Side-chain requirements of a nanobody directed at SETMAR

The starting design is a 121-residue nanobody, modelled with its three binding loops (CDR1 to CDR3) against a largely helical portion of the histone-lysine N-methyltransferase SETMAR from Aculeata. All structures here are computed, and calculation rather than experiment decides whether a mutation strengthens, weakens or maintains binding. Residues are numbered sequentially along each chain, not by an antibody scheme.

Target: MSAAYTKRLEAVFLRCHPKGPKLSFTSAAKYLHKSTQFVKKWVERYKETKNVDDLPNRGLKQSSDIRENKMILRLFEKNPTLSLRKGQAFLARKGINVGITTLKRRLDEHGVKWHST

Starting nanobody: QVQLQESGGGLVQAGGSLRLSCTYSGQTDNILLIGWFRQAPGKERETVATIYIALGLIQYADAVKGRFTISRDNAKDTVYLEMNSLKPEDTAVYYCASINPSSYGGFSYNWGQGTQVTVSS

In silico complex, binder last:
């Protein structure tokens, strides 16, 4: 998981998670060394999508995107020597059709490595 | 993942004291929050006391404020709950738990098996 992605989740945790400290936007931003706009953005994103990804397709696809995202990340986390093309082929056999550019972006957003050929 | 193990539960008279311990191990470097939760029979599990690890921020449920104290020993990877002035209403299974960021987005919880605390009148 990338440091940037972790910082987004930490903003959500500090501001609005039921078990978190429920800091103000200003206090959460101060602790994270981020703007209040950063905290507001990711809190709103989390409330809508239950993740802090860059915007995916809307609505109903959100639930299926979460499941597909879990499968993608697990595949490459368990197989760090896997290339993007081999990973894409495996996911296609599982019914997940994702382009190489999208696959690369998802892995980059979560700090997951892949094998470059 | 984080593994958690509670100890220190038991039977105590109202007004008495207990100290709970929770040792944690595994992937502890990304814990956001660790603390104590409880569930009384027929009730929902509720927060008792928590520590936001990075900043050492402590929160207590209103019902236990002033009576319970949470603390952490970093050298032993252990969190404690000192429970004083116990009431029958404090009777519950007490769980240690941690919250971590999830690799798949959102948050994951790690739970201990729980320790029974029973406060008699």
């Amino acid at each position: 998981m990338s440091a940037a992605y972790t910082k987004r989740l930490e903003a959500v945790f500090l501001r609005c998670h039921p078990k978190g400290p429920k800091l103000s936007f200003t206090s959460a931003a101060k602790y994270l060394h981020k703007s209040t706009q950063f905290v507001k953005k990711w809190v709103e994103r989390y409330k809508e999508t239950k993740n802090v990804d860059d915007l995916p397709n809307r609505g109903l696809k959100q639930s299926s995107d979460i499941r597909e995202n879990k499968m993608i990340l697990r595949l490459f986390e368990k197989n760090p020597t896997l290339s993007l093309r081999k990973g894409q082929a495996f996911l296609a056999r599982k019914g997940i059709n994702v382009g190489i550019t999208t696959l690369k972006r998802r892995l980059d957003e979560h700090g997951v490595k892949w094998h470059s050929t | 993942q984080v593994q958690l193990q509670e100890s220190g539960g038991g039977l105590v008279q109202a007004g008495g004291s207990l100290r709970l311990s929770c040792t944690y191990s595994g992937q502890t470097d990304n814990i956001l929050l660790i603390g104590w939760f409880r569930q009384a029979p027929g009730k929902e599990r509720e927060t008792v006391a928590t520590i936001y690890i990075a900043l050492g921020l402590i929160q207590y449920a209103d019902a236990v404020k002033g009576r319970f104290t949470i603390s952490r020993d970093n050298a032993k990877d252990t969190v404690y709950l000192e429970m004083n002035s116990l009431k029958p209403e404090d009777t519950a299974v007490y769980y240690c738990a941690s919250i971590n960021p999830s690799s798949y987005g959102g948050f994951s919880y790690n739970w201990g098996q729980g320790t029974q605390v029973t406060v008699s009148s």

The nanobody's Leu32, Leu33, Tyr52, Ile99 and Phe107 gather around the target's helical Phe13. Its Phe37, Thr47 and Tyr109 meet Lys19 in a target loop, while CDR2 reaches the target's Glu10 and Tyr31. Each round mutates the best design so far, called the parent.

The first round introduces L33I+F107E. The binder's Leu33 rests on the target's Phe13, and Phe107 lies among the target's Leu9, Val12, Phe13, His17 and Tyr46. The variant is a far poorer predicted binder and has no reliable pose. Placing a carboxylate in such nonpolar surroundings is probably costly, although the accompanying isoleucine may contribute.

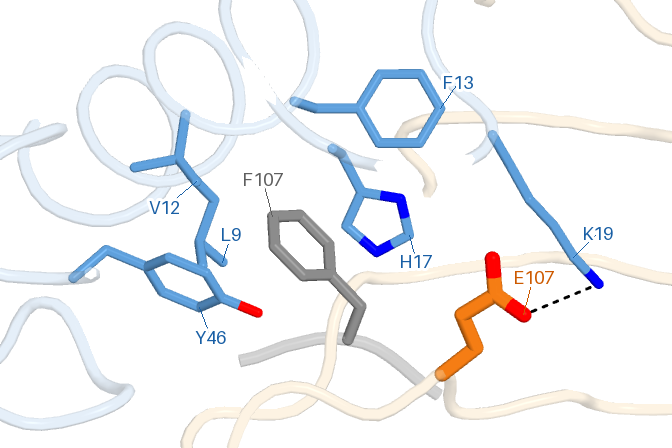
F107E overlaid on the target's Leu9, Val12, Phe13, His17, Lys19 and Tyr46, with the old side chain gray, the new one orange and target residues blue. Only one of the repeated predictions is pictured each time, with dashes for its possible hydrogen bonds; the text goes by what most predictions agree on, which may be fewer bonds.

I99E replaces a CDR3 isoleucine that contacts the target's Phe13 and Lys19. This alone gives a much poorer predicted binder, which cannot be placed with confidence. Although glutamate could in principle pair with lysine, the site seems to need nonpolar carbon against the ring and the lysine's aliphatic stem.

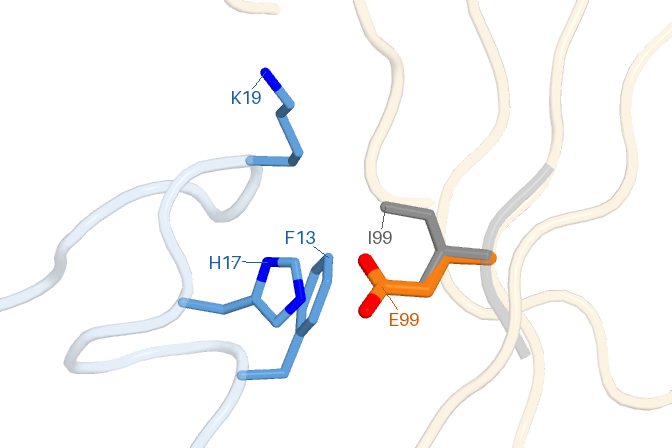
I99E on the parent's pose, beside the target's Phe13, His17 and Lys19.

L32Y alters a CDR1 leucine lying against the target's Glu10 and Phe13. Predicted binding is about the same, and the parent stays. The tyrosine adds packing on the target's Leu9 and hydrogen bonding to Thr6 and Glu10, involving the target backbone. However, the pose shifts, and the binder's Tyr52 trades its Glu10 hydrogen bond and Leu14 contact for the target's Lys19–Pro21 loop. Gains and losses apparently cancel.

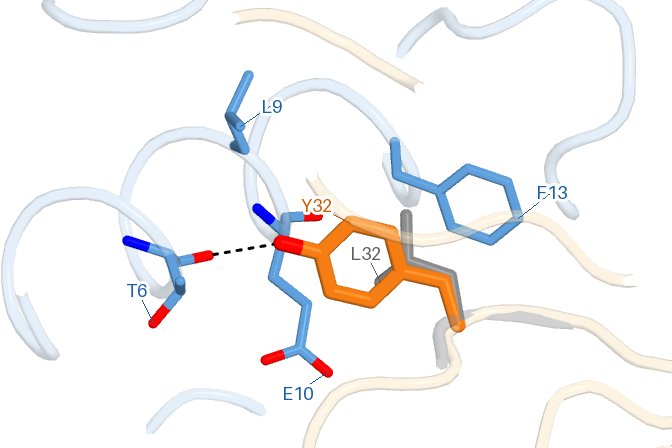
L32Y on the variant's pose, with the target's Thr6, Leu9, Glu10 and Phe13.

Next, I99A+F107Y changes two CDR3 residues that share the target's Phe13. The result is a far poorer predicted binder with no dependable pose. Alanine removes nonpolar bulk, and tyrosine brings a hydroxyl into a hydrophobic site, so either could be responsible.

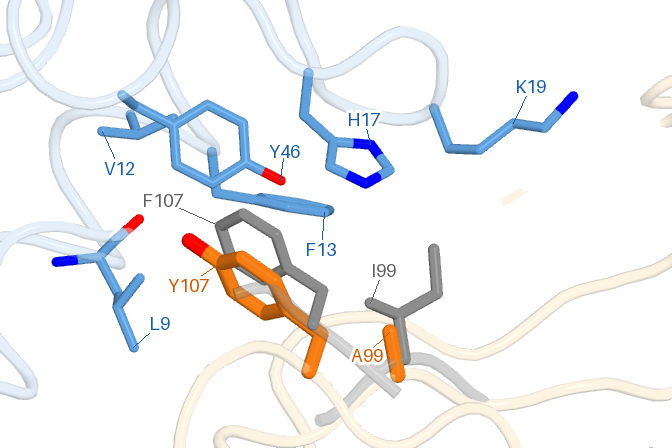
I99A+F107Y on the parent's pose, near the target's Leu9, Val12, Phe13, His17, Lys19 and Tyr46.

In N30S+P101R, the binder's Asn30 has no consistent target contact, whereas Pro101 touches the target's Met1 and Leu9. This pair makes a poorer predicted binder. Ser30 stays clear, while Arg101 keeps the proline's partners and adds the target's Thr6 in a shifted pose. The contacts do not explain the decline, though losing proline's rigidity might.

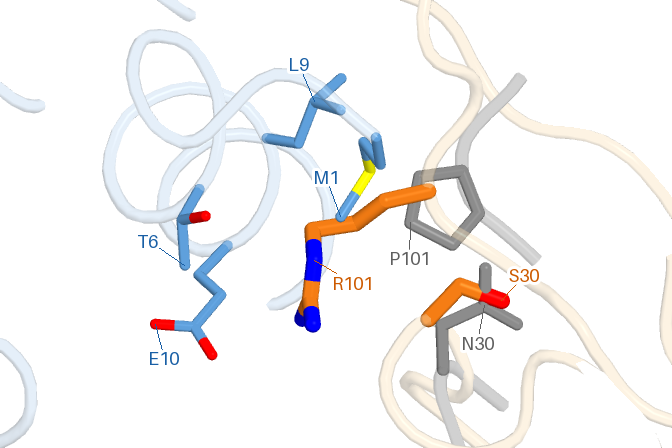
N30S+P101R, shown with the target's Met1, Thr6, Leu9 and Glu10.

S103Y enlarges a CDR3 serine that only grazes the target's Met1. The variant is neither a better nor a poorer predicted binder and is not kept. The ring merely brushes the target's Met1 and His110, apparently finding little surface to bury.

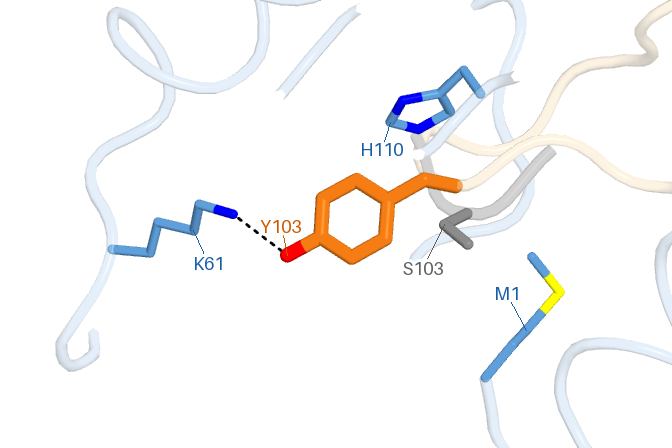
S103Y on the variant's pose, near the target's Met1, Lys61 and His110.

S102Y+Y104D changes the flanking positions. The binder's Ser102 lightly touches the target's Met1 and Leu9, and Tyr104 has no persistent partner. A poorer predicted binder results, with an uncertain pose. The old contacts offer little explanation, and the effect may lie in the shape of CDR3.

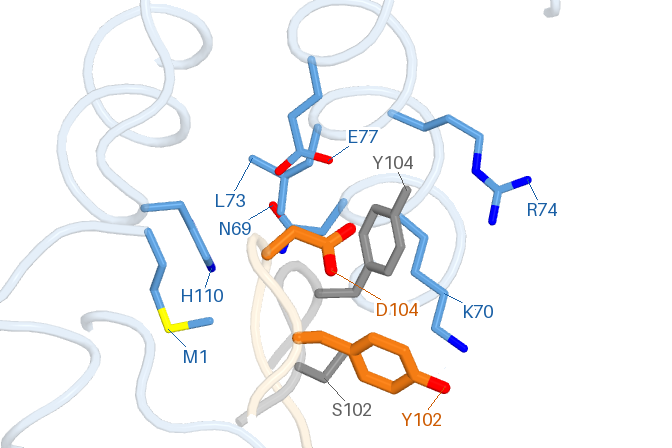
S102Y+Y104D on the parent's pose, with target residues including Met1, Lys70, Leu73 and Arg74.

G105I+F107T mutates a binder glycine that skims the target's Tyr5 and Asn51, along with the phenylalanine seated by the target's Val12 and Phe13. It yields a much poorer predicted binder that settles into no trustworthy pose. Threonine probably cannot fill the ring's place, and isoleucine may restrict the loop.

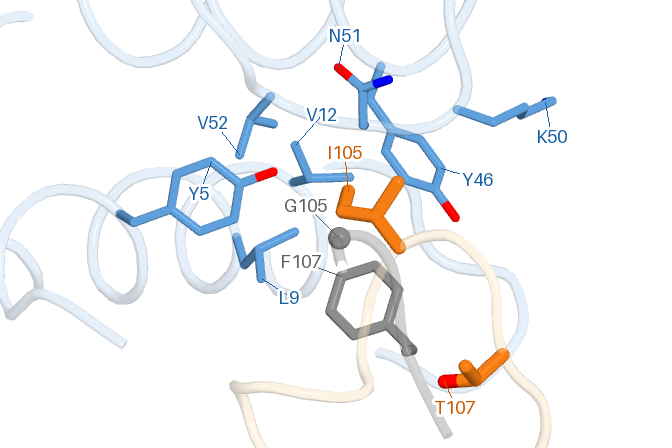
G105I+F107T on the parent's pose, with target residues including Tyr5, Leu9, Val12, Tyr46 and Asn51.

In CDR2, Y52N replaces a tyrosine that hydrogen bonds to the target's Glu10 and packs against Glu10, Phe13 and Leu14. The mutant is a far poorer predicted binder, its placement unresolved. Asparagine can still form hydrogen bonds, which suggests that the ring's broad surface is what is missed.

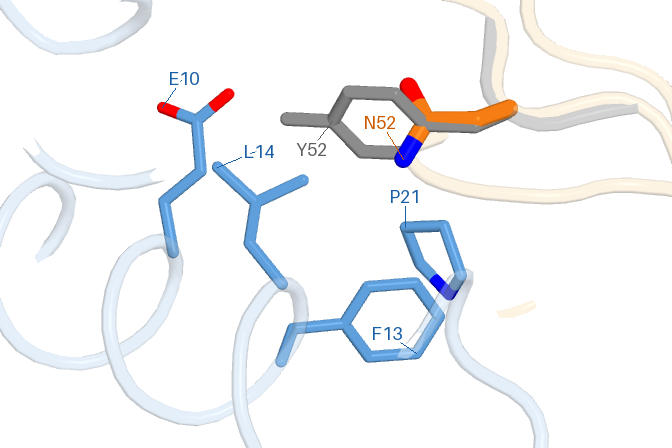
Y52N on the parent's pose, beside the target's Glu10, Phe13, Leu14 and Pro21.

A54P+L55Y follows in the same loop, where Ala54 barely reaches the target's Glu10 and Leu55 leans on the target's Tyr31. The variant is a better predicted binder and becomes the parent. Tyr55 keeps the packing on Tyr31 and adds a hydrogen bond to its backbone. Pro54 makes no steady contact but may stiffen the loop, so the credit cannot be divided. The gain comes even though the binder's Tyr52 loses its hydrogen bond to Glu10.

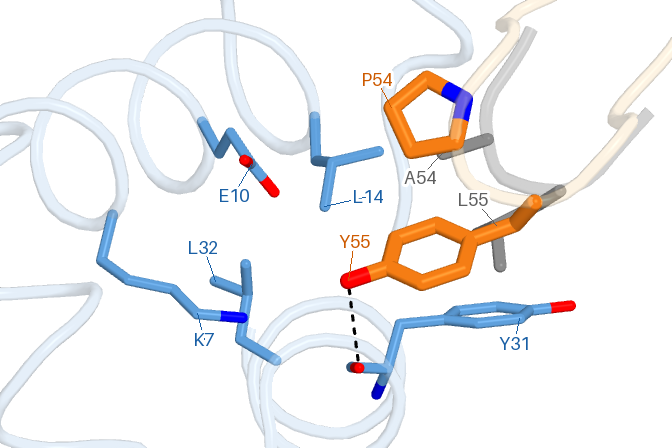
A54P+L55Y with the target's Lys7, Glu10, Leu14, Tyr31 and Leu32.

Y52F+L57I is made on this new parent, whose Tyr52 contacts the target's Phe13 and Leu14 and whose Leu57 contacts the target's Pro21 and Tyr31. The outcome is a better predicted binder, and both mutations are carried forward. Ile57 keeps the leucine's partners, and Phe52 and Pro54 now pack on the target's Glu10, as does Tyr55. Tyr55 also exchanges its backbone hydrogen bond for one to the target's Lys7, while the binder's Leu32 leaves Phe13. Shedding an underused hydroxyl may let CDR2 settle more closely, though neither mutation is tested alone.

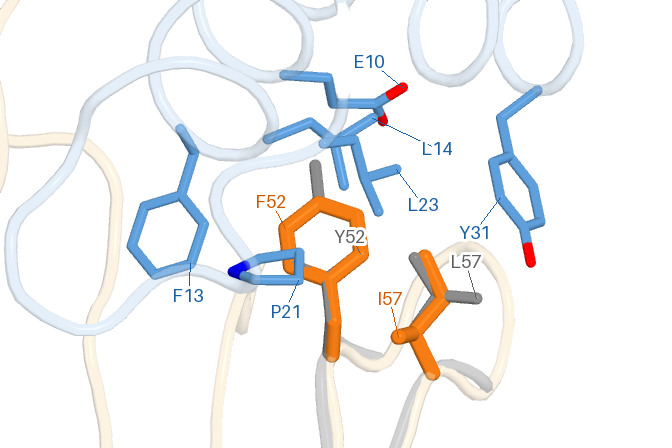
Y52F+L57I on the variant's pose, with the target's Glu10, Phe13, Leu14, Pro21, Leu23 and Tyr31.

Y109D replaces a CDR3 tyrosine lying against the target's Lys19. It produces a better predicted binder, which takes over as parent. Asp109 scarcely touches the lysine, and Ile57 loses the target's Pro21, so direct contacts do not account for the gain. Longer-range attraction between the opposite charges is a plausible cause.

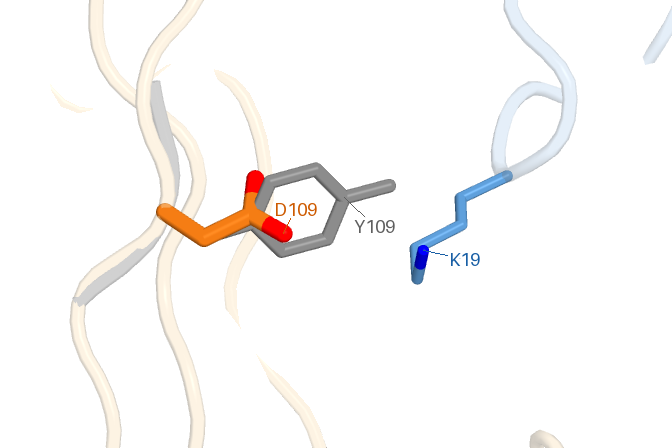
Y109D on the variant's pose, next to the target's Lys19.

P54H revisits the CDR2 proline, now resting on the target's Glu10. The variant is a poorer predicted binder. His54 finds no lasting partner, Phe52 loses the target's Glu10 and Leu14, and Tyr55 loses its bond to the target's Lys7, although CDR1 gains some packing. A compact residue here probably helps seat its neighbours.

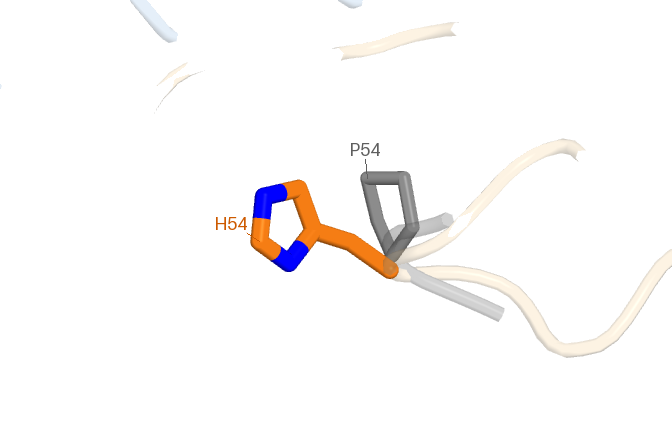
P54H on the variant's pose, with no target residue close enough to be drawn.

Y104S shortens a binder tyrosine that in the present parent lies on the target's Lys70, Leu73 and Arg74. The variant is a comparable predicted binder, so the parent is retained. Ser104 only grazes the target's Lys50 and Asn51, implying that the ring's packing adds little.

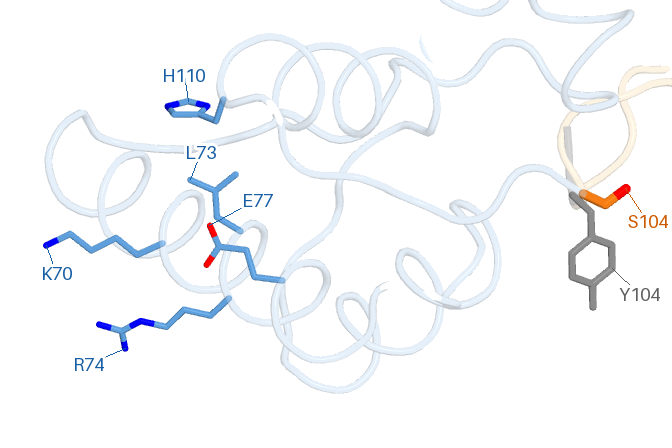
Y104S with the target's Lys70, Leu73, Arg74, Glu77 and His110.

Y55L+Y104F changes that same tyrosine together with the binder's Tyr55, which now hydrogen bonds to the target's Lys7 and Glu10 and packs on its Glu10, Leu14, Tyr31 and Leu32. This is a far poorer predicted binder. Leu55 retains only Tyr31, and Phe104 only Arg74. Since position 104 tolerates serine, the loss of Tyr55 is the likelier cause.

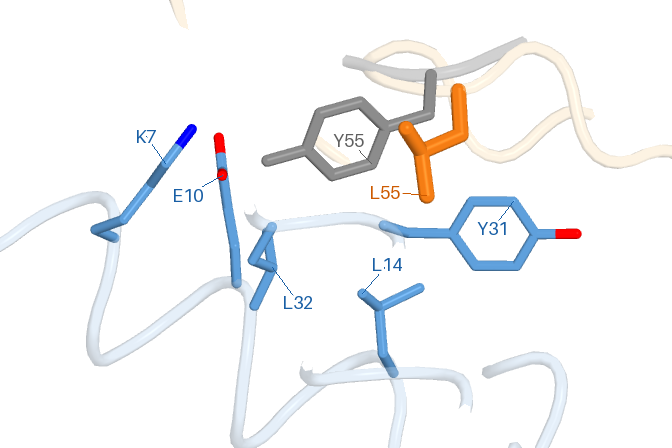
Y55L with the target's Lys7, Glu10, Leu14, Tyr31 and Leu32.

G105S+G106S adds side chains to CDR3 glycines in light contact with the target, the first near Tyr5, Lys50, Asn51 and His110 and the second near Leu9, Tyr46 and Lys50. The design is a poorer predicted binder. Yet Ser105 packs on the target's Val52 and forms a backbone-to-backbone hydrogen bond with it, while Ser106 bonds to the backbone of Lys50. These bonds may not repay the loss of conformations that glycine adopts easily.

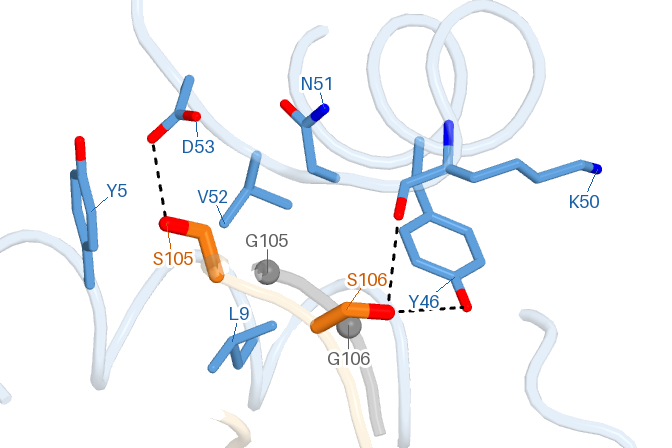
G105S+G106S with target residues including Tyr46, Lys50, Asn51 and Val52.

In S103K+F107L, the binder's Ser103 by now hydrogen bonds to the target's Glu77, and Phe107 occupies its original site. The pair gives a much poorer predicted binder. Lys103 makes no stable contact despite its complementary charge, and Leu107 holds the target's Leu9 and His17 but loses Val12, Phe13 and Tyr46. Hydrophobicity alone seems insufficient at 107, though the lost hydrogen bond may also matter.

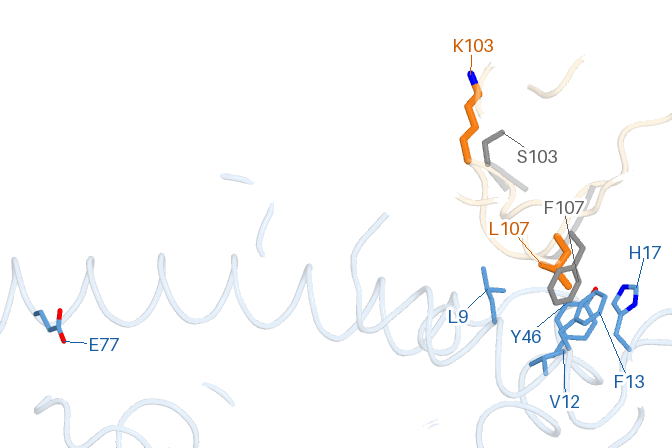
S103K+F107L with the target's Leu9, Val12, Phe13, His17, Tyr46 and Glu77.

The best design overall carries Y52F+A54P+L55Y+L57I+Y109D. It is a far better predicted binder than the starting nanobody, and its interface is modelled with confidence.

Final nanobody: QVQLQESGGGLVQAGGSLRLSCTYSGQTDNILLIGWFRQAPGKERETVATIFIPYGIIQYADAVKGRFTISRDNAKDTVYLEMNSLKPEDTAVYYCASINPSSYGGFSDNWGQGTQVTVSS

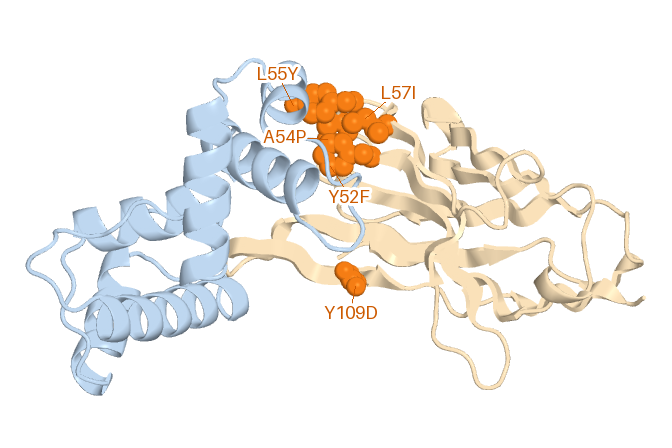
The final complex, with the target pale blue, the binder pale orange and side chains that differ from the start as orange spheres.

The predictions favor a nonpolar core around the target's Phe13, supplied by an aromatic ring at binder position 52, isoleucine at 99 and phenylalanine at 107. Every variant lacking Phe107 fares far worse, although each carries a second mutation. Beside this core, they favor a compact proline at 54 and a tyrosine at 55 that combines packing with hydrogen bonds to the target's Lys7 and Glu10. Aspartate suits position 109, near the target's Lys19, while binder positions 32, 103 and 104 each tolerate a substitution without benefit. The changes to avoid are small or polar residues in the core, histidine at 54 and, less certainly, replacement of Pro101 or the glycines at 105 and 106, where added contacts do not translate into better predicted binding.